Engineer: A histidine stands out at this site, a polar ring at the edge of a largely greasy helical surface. It belongs to our target, a bacterial DNA-binding transcriptional regulator of the ArsR family.

The target sequence is: MKEPIKLNVEDLDAFSVEIELMSNFFKMLADPTRLRILLFLGDEEICVNDIASGINMTKSAVSHQLALLRTARLIKNRKVGKEVYYSLADEHVKVLIEAAFEHVNEK

The starting design, a 68-residue minibinder with three helices, is: SRMDKFFEFLVKRFEELLEQLSPSDALIFGPLMSTAYAYVADQVGQDEETIERRSDYFFDRGMERYKQ

In silico complex, binder last:
Amino acid sequence: MKEPIKLNVEDLDAFSVEIELMSNFFKMLADPTRLRILLFLGDEEICVNDIASGINMTKSAVSHQLALLRTARLIKNRKVGKEVYYSLADEHVKVLIEAAFEHVNEK
Amino acid sequence: SRMDKFFEFLVKRFEELLEQLSPSDALIFGPLMSTAYAYVADQVGQDEETIERRSDYFFDRGMERYKQ
């Protein structure tokens, strides 16, 4: 017999900071433009200009979105000369984005 | 620590949900919890080694459930 975990008000208050941080993370993830960037990156390592071209945005707008994604630990960068290349942060992010996209399309 | 208690709280909730989730849902929730935990832990200054270890827990458990 399985019962759902019971949460009381004291548990919720005890973790109020962590819950707010989780909310901020989900807000960073729940943006159509940022999701489009994550899907466009896929398994690739792509510079800002090519990302901008690929999703029809300005370089400035894409750079702003990339800064937010990096703060959320969803992407990483690598500098090669004067160019900065971006990719999904790790396998956990790759699986998350792929699985979510496939799940939505199963309908 | 406070972050240790938060991790234990999330583990308890996550394990209960895994018992109810379909394999395809577990494939999503594992990495979702992993990436969400990593962000929260990073923001409060938890060391990277601990972040990776705990994030891996969520990911690996979701993957194990998916493969069932």
């Amino acid at each position: 017999m399985k019962e759902p975990i019971k949460l009381n008000v004291e548990d919720l208050d005890a973790f109020s900071v962590e819950i707010e941080l989780m909310s901020n993370f989900f807000k960073m993830l729940a943006d159509p433009t940022r999701l489009r960037i994550l899907l466009f990156l896929g398994d690739e390592e792509i510079c800002v200009n090519d990302i901008a071209s690929g999703i029809n945005m300005t370089k400035s707008a894409v750079s702003h979105q990339l800064a937010l994604l990096r703060t959320a630990r969803l992407i990483k960068n690598r500098k090669v000369g004067k160019e900065v290349y971006y990719s999904l942060a790790d396998e956990h992010v790759k699986v998350l984005i792929e699985a979510a996209f496939e799940h939505v399309n199963e309908k | 620590s406070r972050m240790d208690k938060f991790f234990e709280f999330l583990v308890k909730r996550f394990e209960e949900l895994l018992e109810q989730l379909s394999p395809s849902d577990a494939l999503i929730f594992g990495p979702l919890m992993s990436t969400a935990y990593a962000y929260v832990a990073d923001q409060v200054g938890q060391d990277e080694e601990t972040i990776e270890r705990r994030s891996d827990y969520f990911f690996d458990r979701g993957m194990e459930r998916y493969k069932q």

Analyst: That histidine is the target's His92. All the structures and binding outcomes we discuss are computed, and none is measured.

Engineer: The first trial is Gln20Arg, in the binder's first helix, where the glutamine has no steady target contact. Would it bind any differently from the starting design?

Analyst: No, essentially no differently in the prediction. The arginine only grazes the target's Glu3, Pro4 and Ile5, probably too lightly to matter. The starting design remains the incumbent, our best so far.

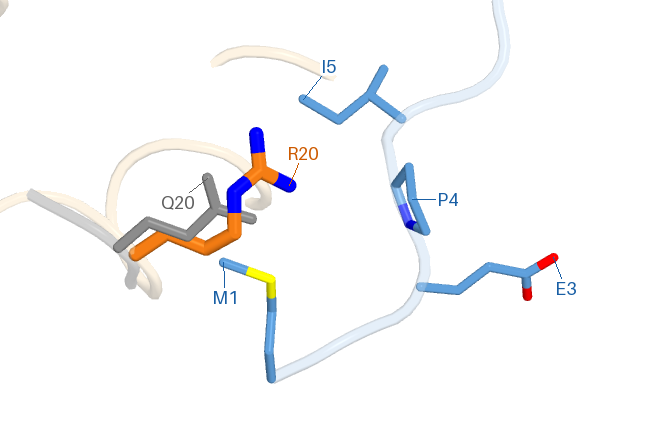
Gln20Arg near target Glu3, Pro4 and Ile5, with the old side chain gray, the new one orange and target residues blue. These views use one predicted model apiece and draw its polar contacts as dashes; a bond that most other predictions lack is treated as absent in the text.

Engineer: In Lys5Ile/Leu27Val, the first-helix lysine rests on target Phe15 and the second-helix leucine on target Ala99. Does the variant bind less or more avidly?

Analyst: Less avidly, the model says. The new isoleucine still meets Phe15, but the shorter valine loses Ala99. That lost reach may be the cause, though the mutations are not separated.

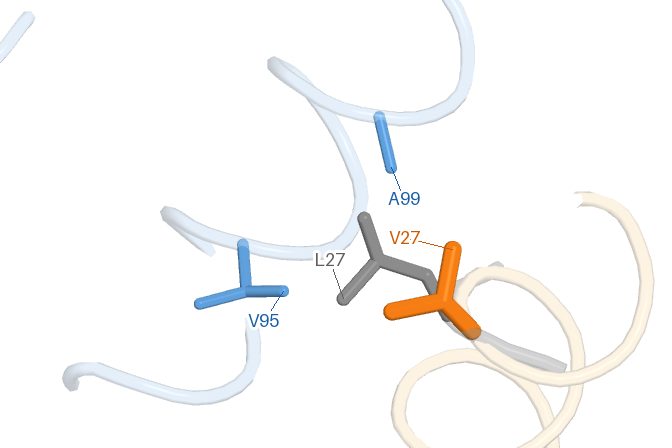
Leu27Val with target Val95 and Ala99.

Engineer: Explain what Tyr39Leu/Ser55Gln does. The second-helix tyrosine lies against target Leu21, Phe25, Thr71 and Ala72, while the third-helix serine brushes His92.

Analyst: It is predicted to impair binding severely, and the binder can no longer be placed with confidence. Leucine probably cannot cover what the broad ring covers, but Ser55Gln may share the blame.

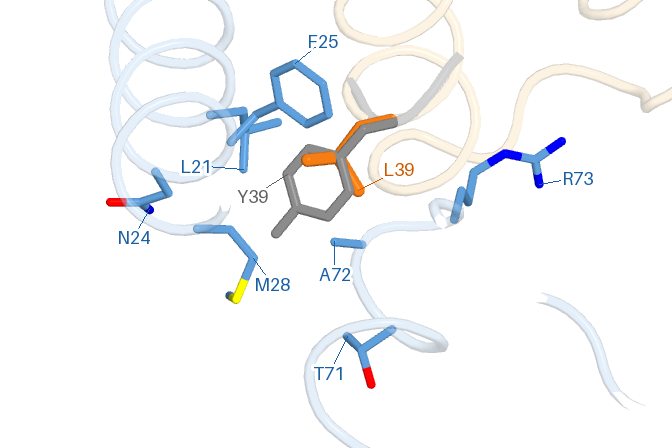
Tyr39Leu with target Leu21, Phe25, Thr71 and Ala72.

Engineer: Arg2Lys/Phe6Tyr changes the first helix. Arg2 forms a salt bridge with target Glu18 and a hydrogen bond to the backbone of Ala14, and Phe6 sits against target Phe15, Glu18 and Met22. Should I worry about binding?

Analyst: Yes, it is predicted to worsen greatly, with no reliable bound arrangement. Both swaps look conservative, but lysine offers fewer hydrogen-bond donors and tyrosine brings a hydroxyl to a mostly oily patch. Either could be responsible.

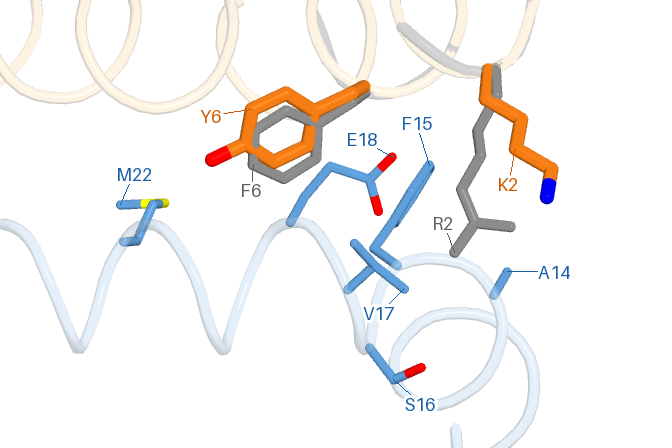
Arg2Lys/Phe6Tyr laid onto the earlier design's pose, with target Ala14, Phe15, Glu18 and Met22.

Engineer: What is the net effect of Tyr39Lys alone, replacing the ring that spans target Leu21, Phe25, Thr71 and Ala72?

Analyst: A large net loss in predicted binding, again without a trustworthy complex. This isolates position 39. Lysine is charged and, like leucine, lacks a flat aromatic face, which this surface seems to favor.

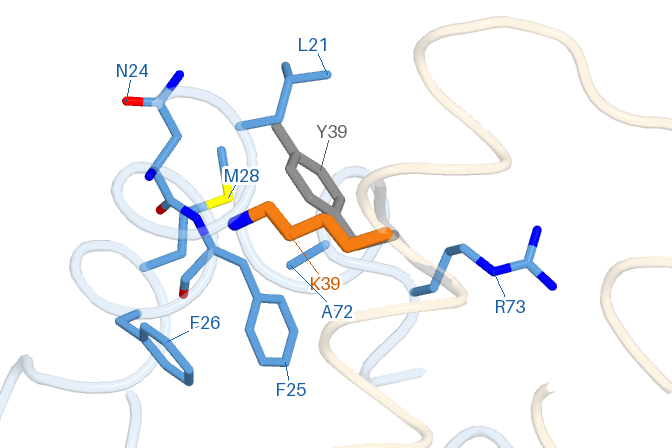
Tyr39Lys laid onto the earlier design's pose, with target Leu21, Phe25, Met28 and Ala72.

Engineer: Arg2Val/Ser34Phe replaces the arginine holding target Ala14 and Glu18, and a second-helix serine hydrogen-bonded to His92. Does it reduce affinity?

Analyst: Yes, computed affinity falls sharply. Valine only skims Ala14, Phe15 and Glu18. Phenylalanine leans on His92 without the hydrogen bond, and the binder's Thr35 loses target His92 and Val93. The missing polar bonds or crowding by the ring could explain it.

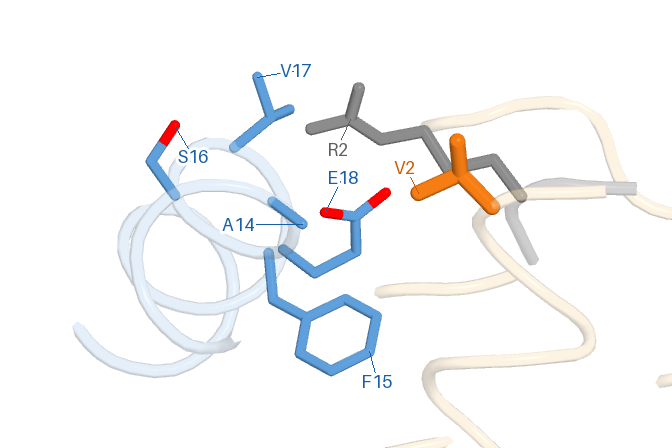
Arg2Val with target Ala14, Phe15 and Glu18.

Engineer: Lys67, at the end of the third helix, has no lasting contact with the target. Would Lys67Arg change binding?

Analyst: Not appreciably, by the prediction. Arginine keeps the charge and makes no lasting contact either, so the incumbent stays.

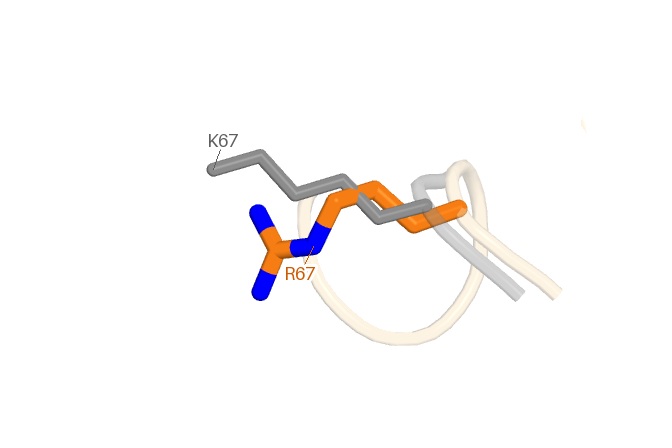
Lys67Arg, with no target residue close enough to draw.

Engineer: Asp42, in the second helix, forms a salt bridge with target Arg73. Phe59, in the third, covers target His92 and Val95. Is Asp42Asn/Phe59Trp less or more avid than the incumbent?

Analyst: Far less avid in the model, which finds no dependable placement. Asparagine gives up the negative charge and tryptophan may be too bulky, but their shares are unknown.

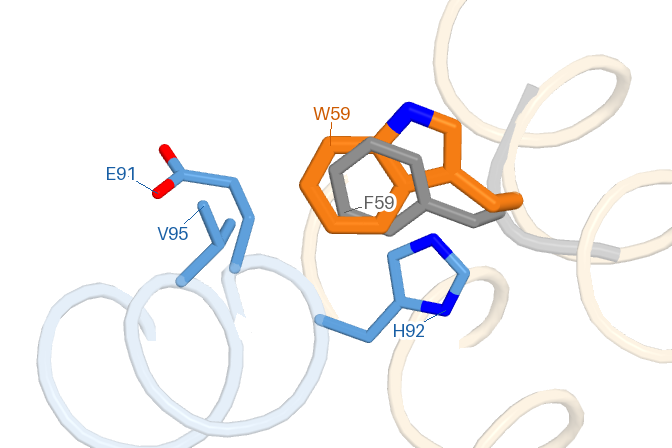
Phe59Trp with target Glu91, His92 and Val95.

Engineer: Explain the effect of Thr35Ser/Glu48Tyr. The second-helix threonine sits among target Phe25, His92, Val93 and Leu96, and the third-helix glutamate pairs with Arg73.

Analyst: It greatly impairs predicted binding. Serine keeps only Phe25, and tyrosine finds no steady partner. An underfilled pocket and a broken salt bridge are both plausible causes.

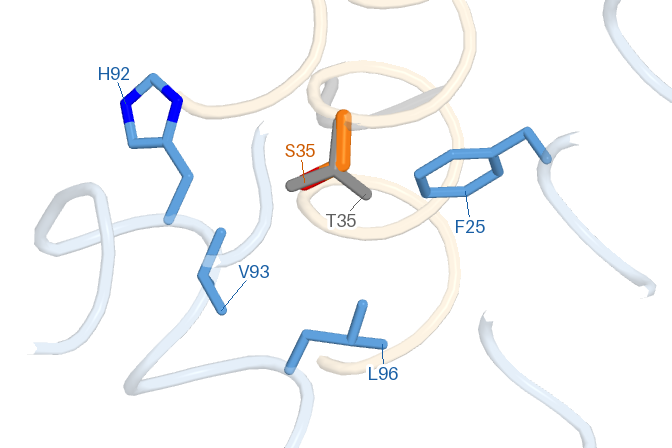
Thr35Ser with target Phe25, His92, Val93 and Leu96.

Engineer: Next is Leu17Ile/Val44Leu. The first-helix leucine has no steady target contact, and the second-helix valine just reaches target Leu21. Is there cause for worry?

Analyst: No, it is predicted to enhance binding, and it becomes the incumbent. Ile17 settles on target Ile5 and Leu44 on target Glu18 and Leu21, though Arg2 stops packing against Glu18 while keeping its salt bridge. The pair probably helps by burying more nonpolar surface.

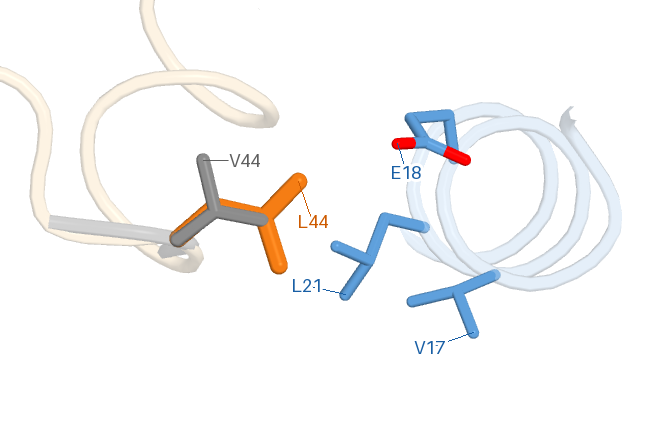
Val44Leu with target Val17, Glu18 and Leu21.

Engineer: In this incumbent, Thr35 touches target Phe25, His92 and Val93. What is the net effect of Thr35Leu?

Analyst: A net gain in modelled binding, so it is carried forward. Leucine keeps those neighbors and reaches target Leu96, while the binder's Pro31 shifts from Val95 to His92. A larger side chain with no hydroxyl appears to fill this mostly hydrophobic pocket better.

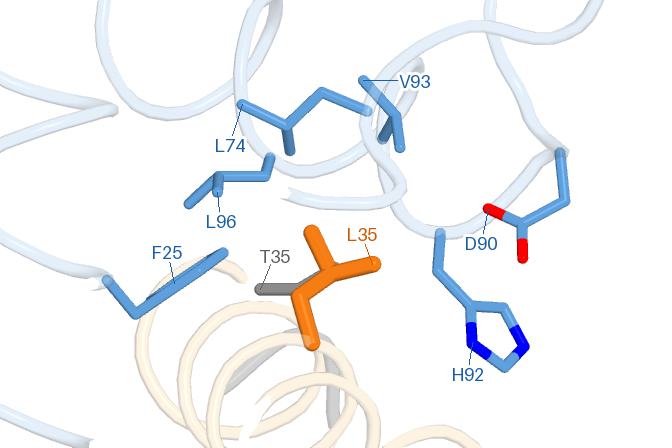
Thr35Leu with target Phe25, His92, Val93 and Leu96.

Engineer: Does Arg2Ser/Ile28Val reduce affinity? Arg2 still holds target Ala14 and Glu18, and the second-helix isoleucine lies on target Ala99, Ala100 and His103.

Analyst: No, predicted affinity stays about the same, and the incumbent stands. Serine hydrogen-bonds to Glu18, and valine keeps only Ala99. The binder's Asp25 gains a hydrogen bond to His103, while Pro31 loses His92. The new bonds may offset the losses, and arginine at position 2 seems dispensable here.

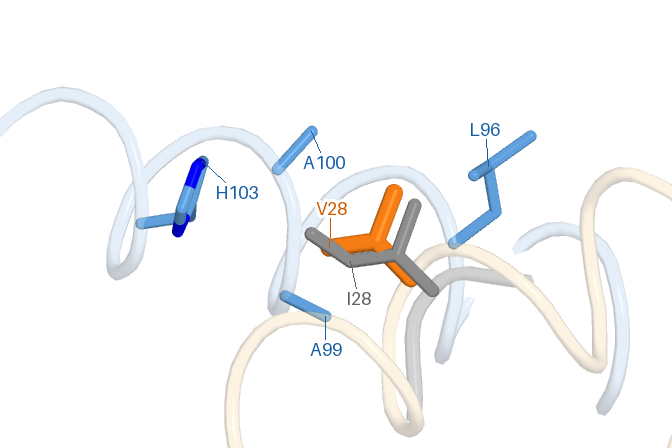
Ile28Val with target Ala99, Ala100 and His103.

Engineer: Gln20 now brushes target Lys2. Would Gln20Arg bind any differently from the present incumbent?

Analyst: No, the prediction is essentially unchanged, so glutamine stays. Arginine lies against target Lys2 and Ile5 and makes hydrogen bonds involving the backbone at Lys2 and Glu3. These contacts bring no clear gain, perhaps because a chain end is costly to pin down.

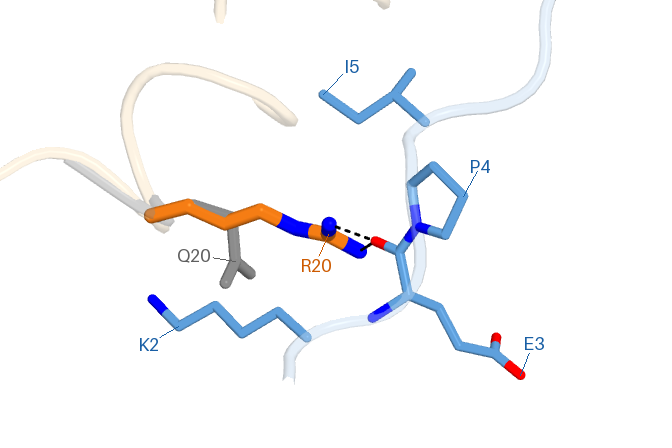
Gln20Arg with target Lys2, Glu3, Pro4 and Ile5.

Engineer: Leu35 fills the space between target Phe25, His92, Val93 and Leu96, and third-helix Met63 grazes target Val95. Does Leu35Ala/Met63Phe bind less or more avidly?

Analyst: Less avidly, as computed. Alanine retains only Phe25, and Phe63 has no steady contact. The binder's Leu27, Pro31 and Phe59 also lose target Val95, His92 and Glu91, respectively. An emptied pocket fits the earlier results at position 35, although Met63Phe may contribute.

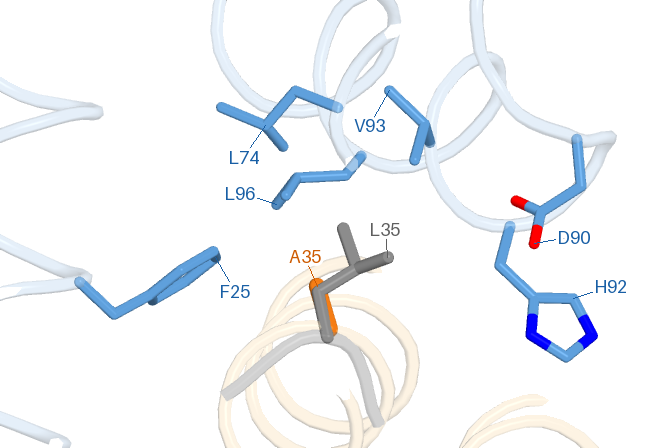
Leu35Ala with target Phe25, His92, Val93 and Leu96.

Engineer: Explain what Asp42Leu does on its own, replacing an aspartate paired with target Arg73.

Analyst: It impairs predicted binding. Leucine still lies against Arg73 but cannot form the salt bridge, and the binder's Tyr39 loses target Thr71. Charge seems to matter here, which also fits the trial containing Asp42Asn.

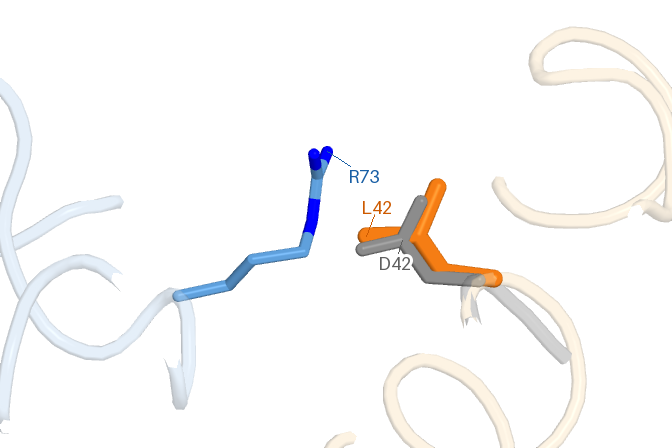
Asp42Leu with target Arg73.

Engineer: Ile28Tyr/Leu32Phe alters the second helix, where Ile28 meets target Ala99, Ala100 and His103, and Leu32 meets target Phe26 and Leu96. Should that worry me?

Analyst: Yes, binding is predicted to be much weaker. Tyrosine hardly reaches Leu96 and Ala99. Phenylalanine keeps its predecessor's partners and adds target Leu29, but the binder's Ala36 loses Phe26. One or both rings may be too large to let the helix lie flush.

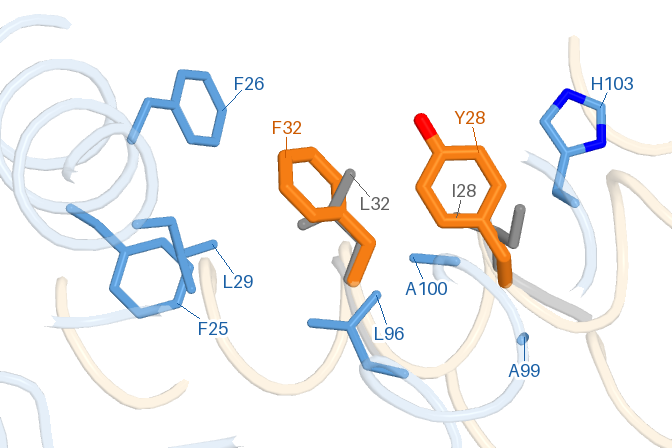
Ile28Tyr/Leu32Phe with target Phe26, Leu29, Leu96, Ala99 and His103.

Engineer: Ala38, also in the second helix, has only a glancing contact with target Arg73. What is the net effect of Ala38Leu?

Analyst: A net loss in predicted binding. Leucine does press against Arg73, but the binder's Tyr39 loses Thr71 and Pro31 trades His92 for Val95. The extra bulk may nudge the helix out of its best position.

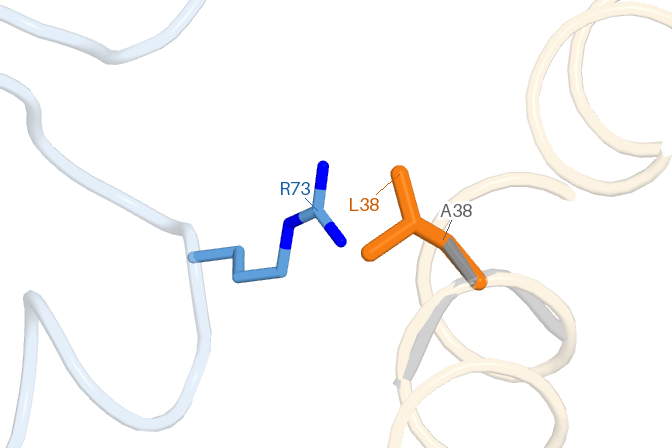
Ala38Leu with target Arg73.

Engineer: In Arg13Ile/Asp25Leu, the first-helix arginine rests on target Leu7 and the second-helix aspartate skims target His103. Does it reduce affinity?

Analyst: No, it raises predicted affinity and becomes the incumbent. Ile13 keeps the Leu7 contact, Leu25 packs against His103, and the binder's Glu16 gains packing on target Ile5. Nonpolar side chains probably suit these edges better than charges, though the credit belongs to the pair.

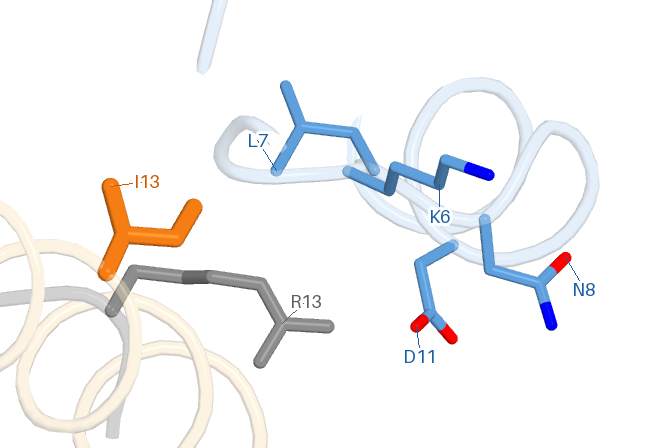
Arg13Ile with target Lys6, Leu7, Asn8 and Asp11.

Engineer: Which design is best overall?

Analyst: That last one, carrying Arg13Ile/Leu17Ile/Asp25Leu/Thr35Leu/Val44Leu. It is predicted to bind far better than the starting design, with a confidently modelled interface.

Its sequence is: SRMDKFFEFLVKIFEEILEQLSPSLALIFGPLMSLAYAYVADQLGQDEETIERRSDYFFDRGMERYKQ

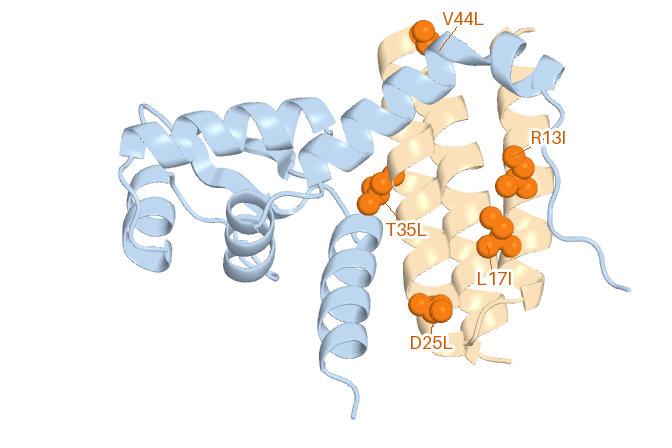
The whole final complex, with the target pale blue, the binder pale orange and side chains that differ from the start as orange spheres.

Engineer: So what does this target want from a binder?

Analyst: The predictions favor a snug hydrophobic second helix. Its clearest preferences are Tyr39 across target Leu21, Phe25, Thr71 and Ala72, and Leu35 in the pocket between target Phe25, His92, Val93 and Leu96. Aliphatic residues at binder positions 27, 28 and 32 extend that surface, with Phe6 and Phe59 contributing from the other helices.

Polar partners are favored alongside: Asp42 for target Arg73 and, on evidence from paired mutations, Glu48 for the same arginine and Ser34 for His92. Binder position 2 tolerates arginine or, in one pairing, serine, each bonding to target Glu18. At the edges, the predictions favor Ile17 with Leu44 and Ile13 with Leu25.

They argue against removing the ring at binder position 39 or the charge at 42, and against leucine at 38. More tentatively, avoid shrinking 35 or putting large rings at 28, 32 and 34. Arginine at 20 or 67 brings no predicted benefit, and as positions 20 and 38 show, an added contact need not mean stronger predicted binding.